Designing a minibinder against the phage protein Nu1

A phenylalanine near the end of the chain was the only aromatic residue in a site made largely of leucines, isoleucines, valines and acidic side chains. That site belonged to the target, the phage DNA packaging protein Nu1 from Campylobacter. All structures here were computed rather than measured, so every effect on binding is a prediction.

The target sequence: MQVSTKELSNALGLTDRRVQELESEGIIRKLERNKWDLTACIDDYISYKIKLATQSFELSEARAKKELADAELKELRLAKEKGEVIAIDRLEKDLSDIAAAVSNKLYSLPNKLKRSIDLSDDVENAINNEVESILNELKDTKIYKDFS

The starting binder, 93 residues long: SDSDETKKQLKEVMEKFRDLAEEYKKTGYIDKKKYDRLMLELQLTIALAILKLLFSVFALHYYEKGDRKKAKFYVRLVTIVNIFLKAVRAFFN

Predicted structure:
């Protein structure tokens, strides 16, 4: 249905000036001077108004999510600066360092003792069994896997 | 046996570290005071377990050599270390 500019502005509840502005912005299109497709222009104008409302809501939601994330990061940073918490990587490193240091000392122990005293086979076997027991308790890989 | 008790004590400390890891999964942090306390318990338990092993080795060595005076001396040191292991367990539990 073809209508005049005045008929279109009346149908949309706008001024003739506002209808011409919407055309210059590319939101609605005229067929020729003072001729408009009424149905197409109504559809285009409604889609434009829905897009504006949707964009405004999306910006508000994004801002709220960012503000919550920023507050959480600030609280964590303050706790770290006060030295009230330990990072999980430090726990993993410290346990690994202890296990490595103990392993190095205990695996060398039978050979070092043999240089100073004459070990019987029974005593050497007892040493090896106790060394393996201590190291097995320190090398629980489930703890290390859960952190990595 | 006596070595079985030391193994159990070390295992108990390692289980406390597993519990600390479970707290991290819930809270996203590790409490520094709990961490420092558990680390101290671990270090003391390991140090005493190693001393016990060394004194036990020397006690067995001198016993096999027939030097009963030195063997008795190192058995006394093992006994003292066992008292300290029990004290560590009691203090941290």
């Amino acid at each position: 249905m073809q209508v005049s500019t005045k008929e279109l502005s009346n149908a949309l509840g706008l001024t003739d000036r506002r209808v011409q502005e919407l055309e210059s912005e590319g939101i609605i299109r005229k067929l020729e001077r003072n001729k408009w497709d009424l149905t197409a222009c109504i559809d285009d104008y409604i889609s434009y108004k829905i897009k504006l409302a949707t964009q405004s809501f999306e910006l508000s939601e994004a801002r709220a999510k960012k503000e919550l994330a920023d507050a959480e990061l600030k609280e964590l940073r303050l706790a770290k600066e006060k030295g009230e918490v330990i990072a999980i990587d430090r726990l993993e490193k410290d346990l690994s360092d202890i296990a490595a240091a103990v392993s190095n000392k205990l695996y060398s122990l039978p050979n070092k003792l043999k240089r100073s005293i004459d070990l019987s086979d029974d005593v050497e076997n007892a040493i090896n069994n106790e060394v393996e027991s201590i190291l097995n308790e320190l090398k629980d890989t489930k703890i290390y896997k859960d952190f990595s | 046996s006596d070595s079985d008790e030391t193994k159990k004590q070390l295992k108990e400390v390692m289980e406390k570290f597993r519990d600390l890891a479970e707290e991290y999964k819930k809270t996203g942090y590790i409490d520094k005071k709990k961490y420092d306390r558990l680390m101290l318990e671990l270090q003391l338990t390991i140090a005493l377990a190693i001393l016990k092993l060394l004194f036990s080795v020397f006690a067995l060595h001198y016993y096999e050599k027939g030097d009963r005076k030195k063997a008795k001396f190192y058995v006394r040191l093992v006994t003292i270390v066992n008292i300290f292991l029990k004290a560590v367990r009691a203090f941290f539990n």

The binder met the target with its first two helices and the loop between them. Each mutant was made from the working design, meaning the best design up to that point, and compared with it.

1. With the swap D31->E, binding to the target was likely to be comparable. This binder loop residue only grazed the target's E84, whether as aspartate or as the longer glutamate. Elsewhere, binder K25 lost its packing against target D146, and binder K32 against target V85, at no evident cost. The starting sequence remained the working design.

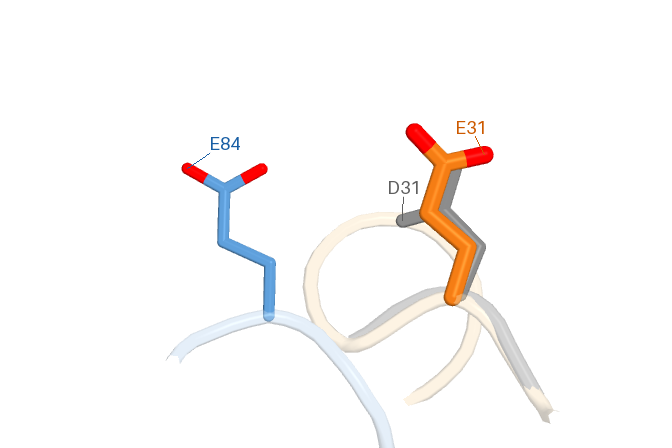
D31->E beside target E84, with the old side chain in gray, the new one in orange and the target in blue. Here and below, any dashes link polar atoms that lie close in one sampled model; the text follows the consensus of the predictions, so the two can differ.

2. For this binder, M14->D was predicted to hinder binding. The methionine, on the first helix, had rested against target L138. The mutant could not be placed reliably on the target, so its contacts were unknown, but a short, charged side chain was probably a poor partner for leucine. M14 stayed.

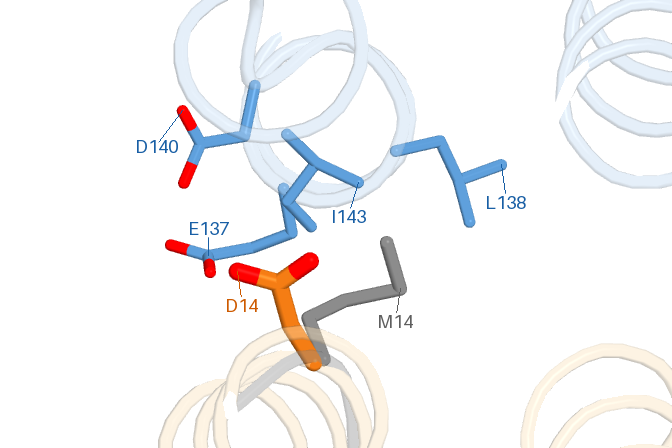
M14->D overlaid on the earlier design's pose, near target E137, L138, D140 and I143.

3. As for L42->R, the binder was expected to end up binding worse. On the second helix, L42 had only brushed target L95, I98 and L138, and the mutant had no trustworthy bound arrangement. Light as the old contacts were, all were hydrophobic, which suggested that a long, charged arginine did not suit the surroundings. Leucine was retained.

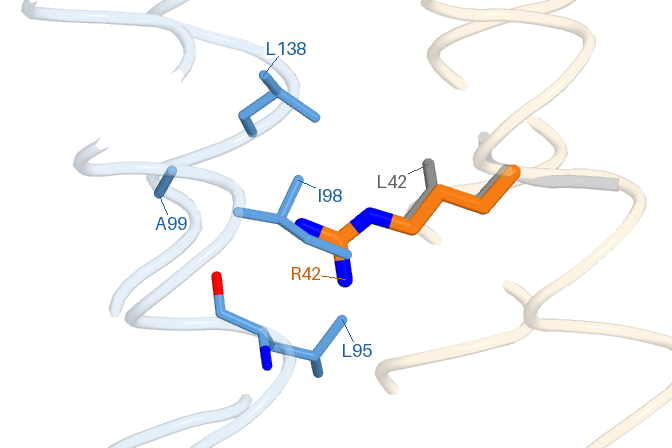
L42->R overlaid on the earlier design's pose, among target L95, I98, A99 and L138.

4. K32->A was best thought of as a neutral swap for predicted binding. At the start of the second helix, alanine kept the lysine's backbone hydrogen bond to target E84 and its packing against target E84, V85 and I86. These contacts apparently had little need of lysine's long, charged end. Binder K7 also shifted from target S133 to E137. The swap was not kept.

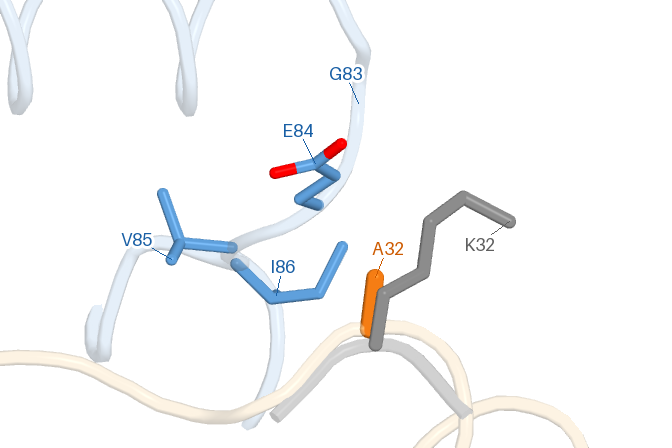
K32->A alongside target G83, E84, V85 and I86.

5. For Q43->H, the predicted outcome was a gain of affinity. Glutamine on the second helix had scarcely reached target I98, whereas histidine settled against it. A turn away, binder M39 added contacts with target D94 and L95. The flat ring may have offered a firmer packing surface than the flexible amide. This mutant became the working design.

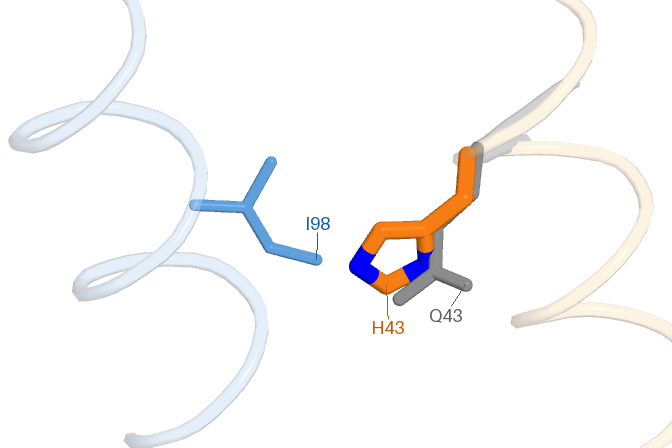
Q43->H next to target I98.

6. With K7->R, modelled binding improved. The lysine, on the first helix, had formed a salt bridge with target E130 and leaned on target S133. Arginine instead both packed against target E137 and formed a salt bridge with it. Its broad guanidinium group pairs well with carboxylates, which may have favored the exchange. R7 was carried forward.

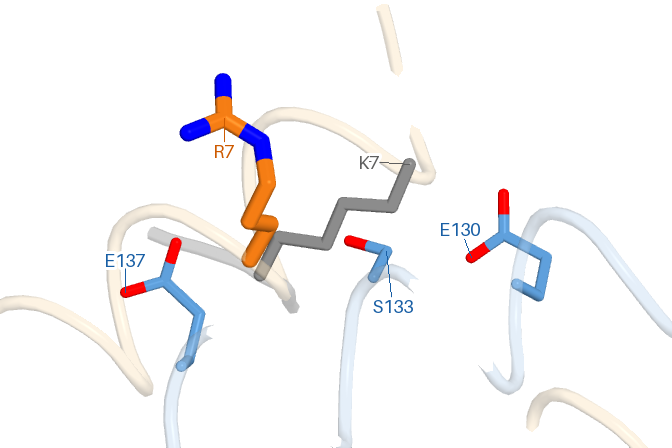
K7->R with target E130, S133 and E137.

7. Once F17->L + A21->I was made, binding was likely to be far poorer. On the binder's first helix, F17 had lain against target L91 and L95, and A21 against target F147, the site's lone aromatic. No dependable complex emerged for the mutant. Removing the binder's ring may have left a gap, or isoleucine may have crowded its neighbors, but the effects could not be separated. Both swaps were dropped.

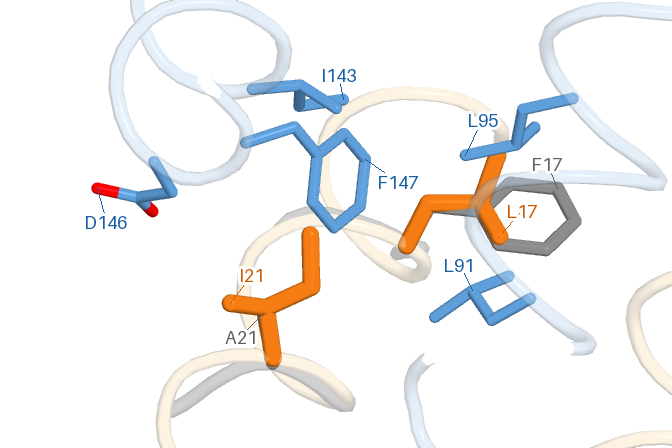
F17->L + A21->I with target L91, L95, I143, D146 and F147.

8. For this binder, R7->L + L53->T was predicted to hinder binding severely. The first swap removed the charge that had paired with target E137. The second put a small polar residue where leucine, on the second helix, had touched target L109 and E130. Either loss could have mattered, and the mutant's position on the target was too uncertain to say more. Neither swap was kept.

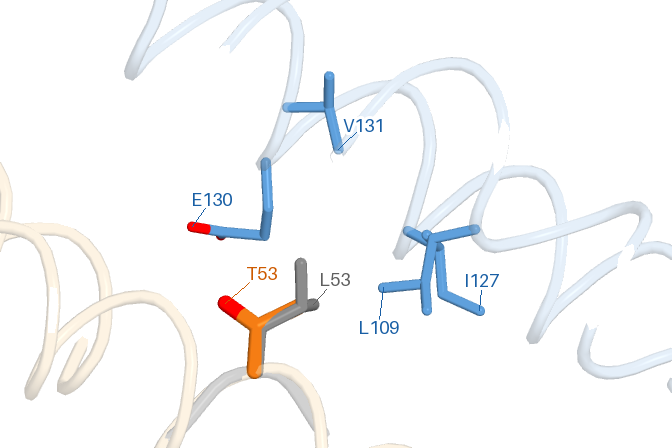
L53->T near target L109, I127, E130 and V131.

9. As for M14->D + I30->K + L42->N, the binder ended up with far worse computed binding. Binder M14 had contacted target L138 and I143, while binder L42 lay at the edge of a hydrophobic patch. In the binder's loop, I30 had nestled against target I86, I88 and L91, with a backbone hydrogen bond to I86. The mutant found no convincing placement, plausibly because polar groups now faced greasy surfaces. M14->D had already been unfavorable alone, but the other swaps' shares were unknown. All were discarded.

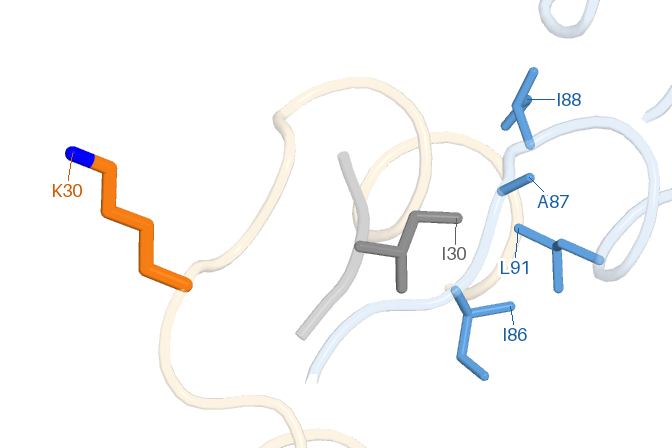
I30->K overlaid on the earlier design's pose, beside target I86, A87, I88 and L91.

10. For K11->R + A71->N, the prediction was a gain of affinity. On the first helix, arginine kept the lysine's packing against target E137 and added a salt bridge, joining binder R7 at that glutamate. Position 71, on the binder's third helix, had no lasting target contact before or after. The salt bridge was a plausible explanation, although neither swap was tried alone. Both entered the working design.

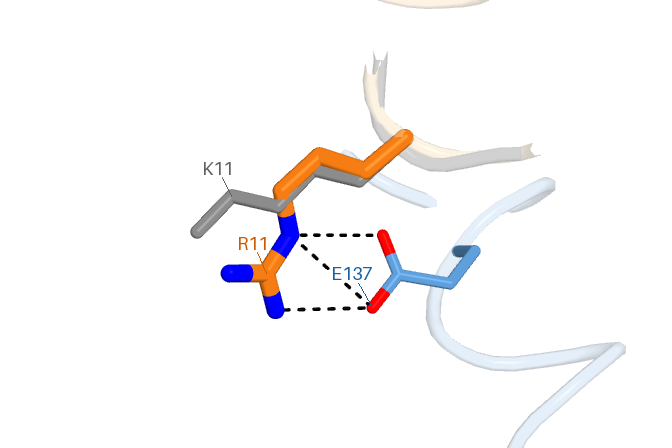
K11->R beside target E137.

11. With D31->P + L44->I + V57->A, predicted binding improved. In the loop, proline skimmed target E84 just as aspartate had. On the second helix, position 44 still made no consistent contact, and alanine at 57 preserved valine's packing against target I127. Binder K32 lost its contact with target V85. The contacts did not explain the gain. Proline might have stiffened the loop, but no single swap could be credited, and all three were carried forward.

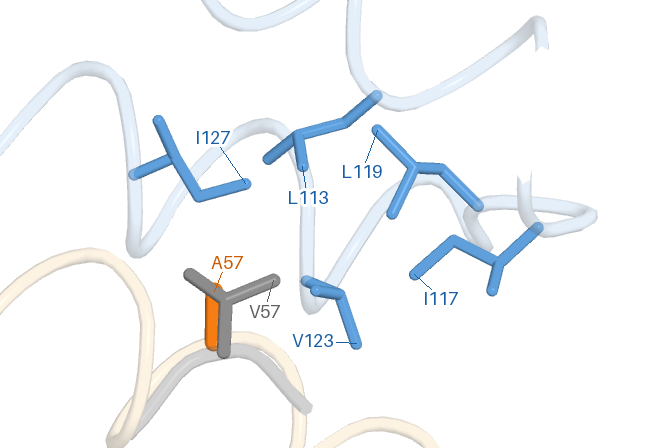
V57->A among target L113, I117, L119, V123 and I127.

12. After L51->I, binding to the target was likely to be comparable. Neither side chain at this second-helix position stayed in contact with the target, so exchanging hydrophobic residues of the same size presumably changed little. The working design kept L51.

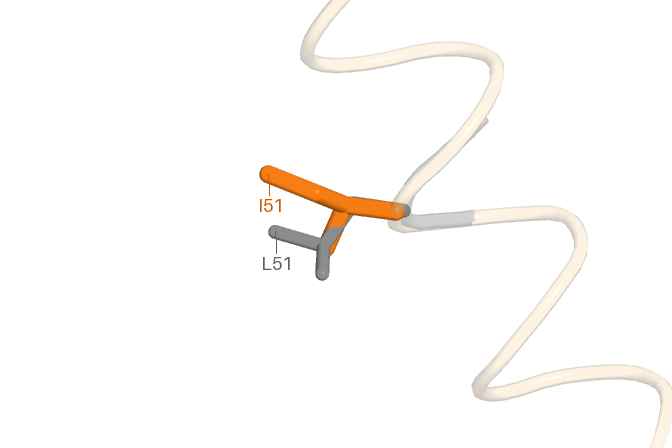
L51->I, with no target residue close enough to be drawn.

13. For this binder, L53->F was expected to hinder binding greatly. Leucine had packed against target E130 and V131, while the ring met E130 and I127. Along the same helix, binder I46 lost target V102 and binder L54 lost target L113. New contacts from binder R7 to target S133 and binder K32 to target G83 evidently did not compensate. The bulkier ring may have nudged the second helix out of its close fit. L53 stayed.

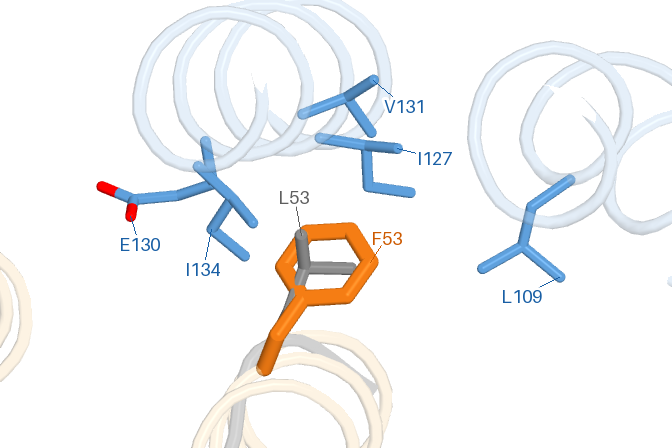
L53->F with target L109, I127, E130, V131 and I134.

14. As for M14->V, the binder was predicted to end up binding worse. Valine touched target T141 in place of methionine's partners, target L138 and I143. Taken with the aspartate mutant, this suggested that the position needed reach as well as hydrophobic character, since both replacements were shorter than methionine. The swap was set aside.

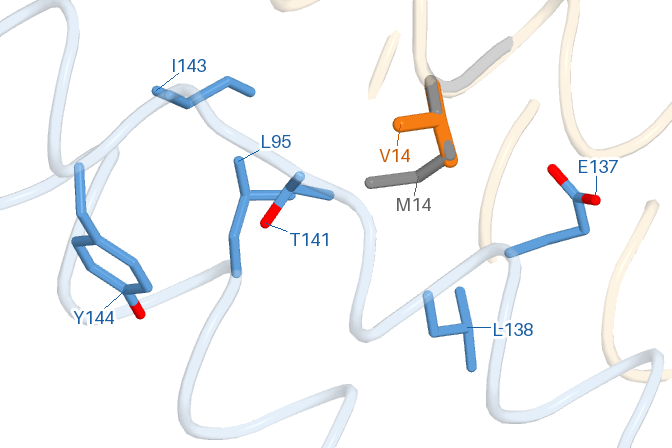
M14->V near target L95, L138, T141 and I143.

15. For A21->M + Y24->F, the predicted outcome was a loss of affinity. On the first helix, methionine kept the contact with target F147 and also reached target I88, while phenylalanine lay against I88 as tyrosine had. Binder K32 gained packing against target G83 and V85, so the contacts did not account for the decline. Crowding at 21 or the missing hydroxyl at 24 could have contributed. Neither swap was adopted.

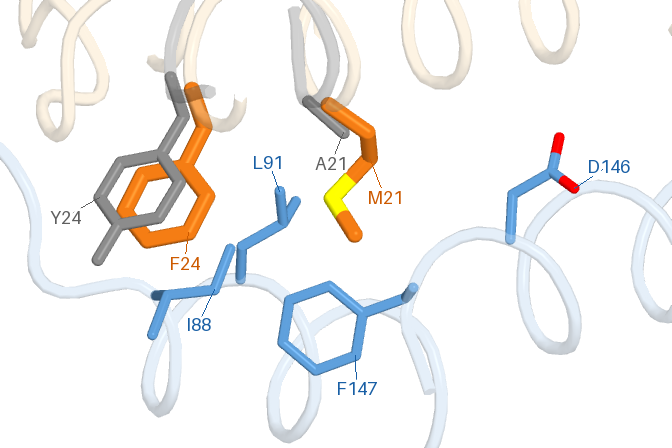
A21->M + Y24->F with target I88, L91, D146 and F147.

The best design overall was mutant 11, which differed from the start by K7->R + K11->R + D31->P + Q43->H + L44->I + V57->A + A71->N. Its predicted binding was far better than the starting binder's, and its interface was modelled with confidence.

The final sequence: SDSDETRKQLREVMEKFRDLAEEYKKTGYIPKKKYDRLMLELHITIALAILKLLFSAFALHYYEKGDRKKNKFYVRLVTIVNIFLKAVRAFFN

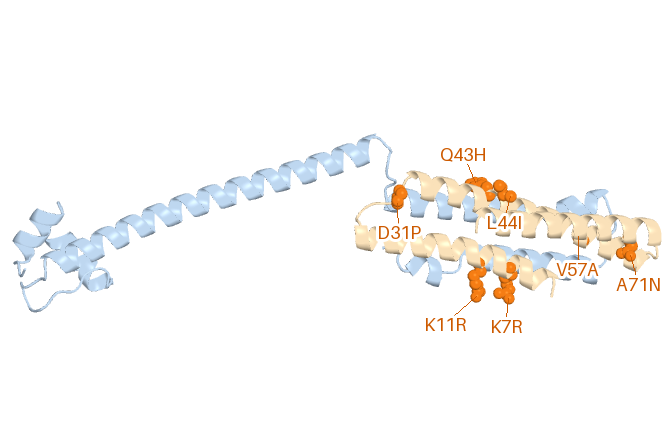
The whole final complex, with the target in pale blue, the binder in pale orange and the side chains that differ from the start as orange spheres.

Against this target, the predictions favored a long hydrophobic face with closely matched side chain sizes. On the binder's first helix, that meant a long, flexible M14 reaching target L138 and I143, with an aromatic F17 against target L91 and L95 and a small A21 against target F147, though the last two were never changed alone. On the second helix, histidine suited position 43 beside target I98, and leucine suited 42 and 53. Alanine sufficed at 57, while binder I46, I50, L54 and F58 extended the face without being tested.

Around that face, the predictions favored arginine near target E137, clearly at binder position 7 and possibly at 11. Binder I30 and K32 held target I86 and E84 through backbone hydrogen bonds, with alanine serving about as well at 32. The changes to avoid were charge at binder positions 14 and 42, a shorter side chain at 14, and a bulky ring at 53. On the weaker evidence of combined swaps, the predictions also favored keeping 30 and 53 nonpolar and 21 small.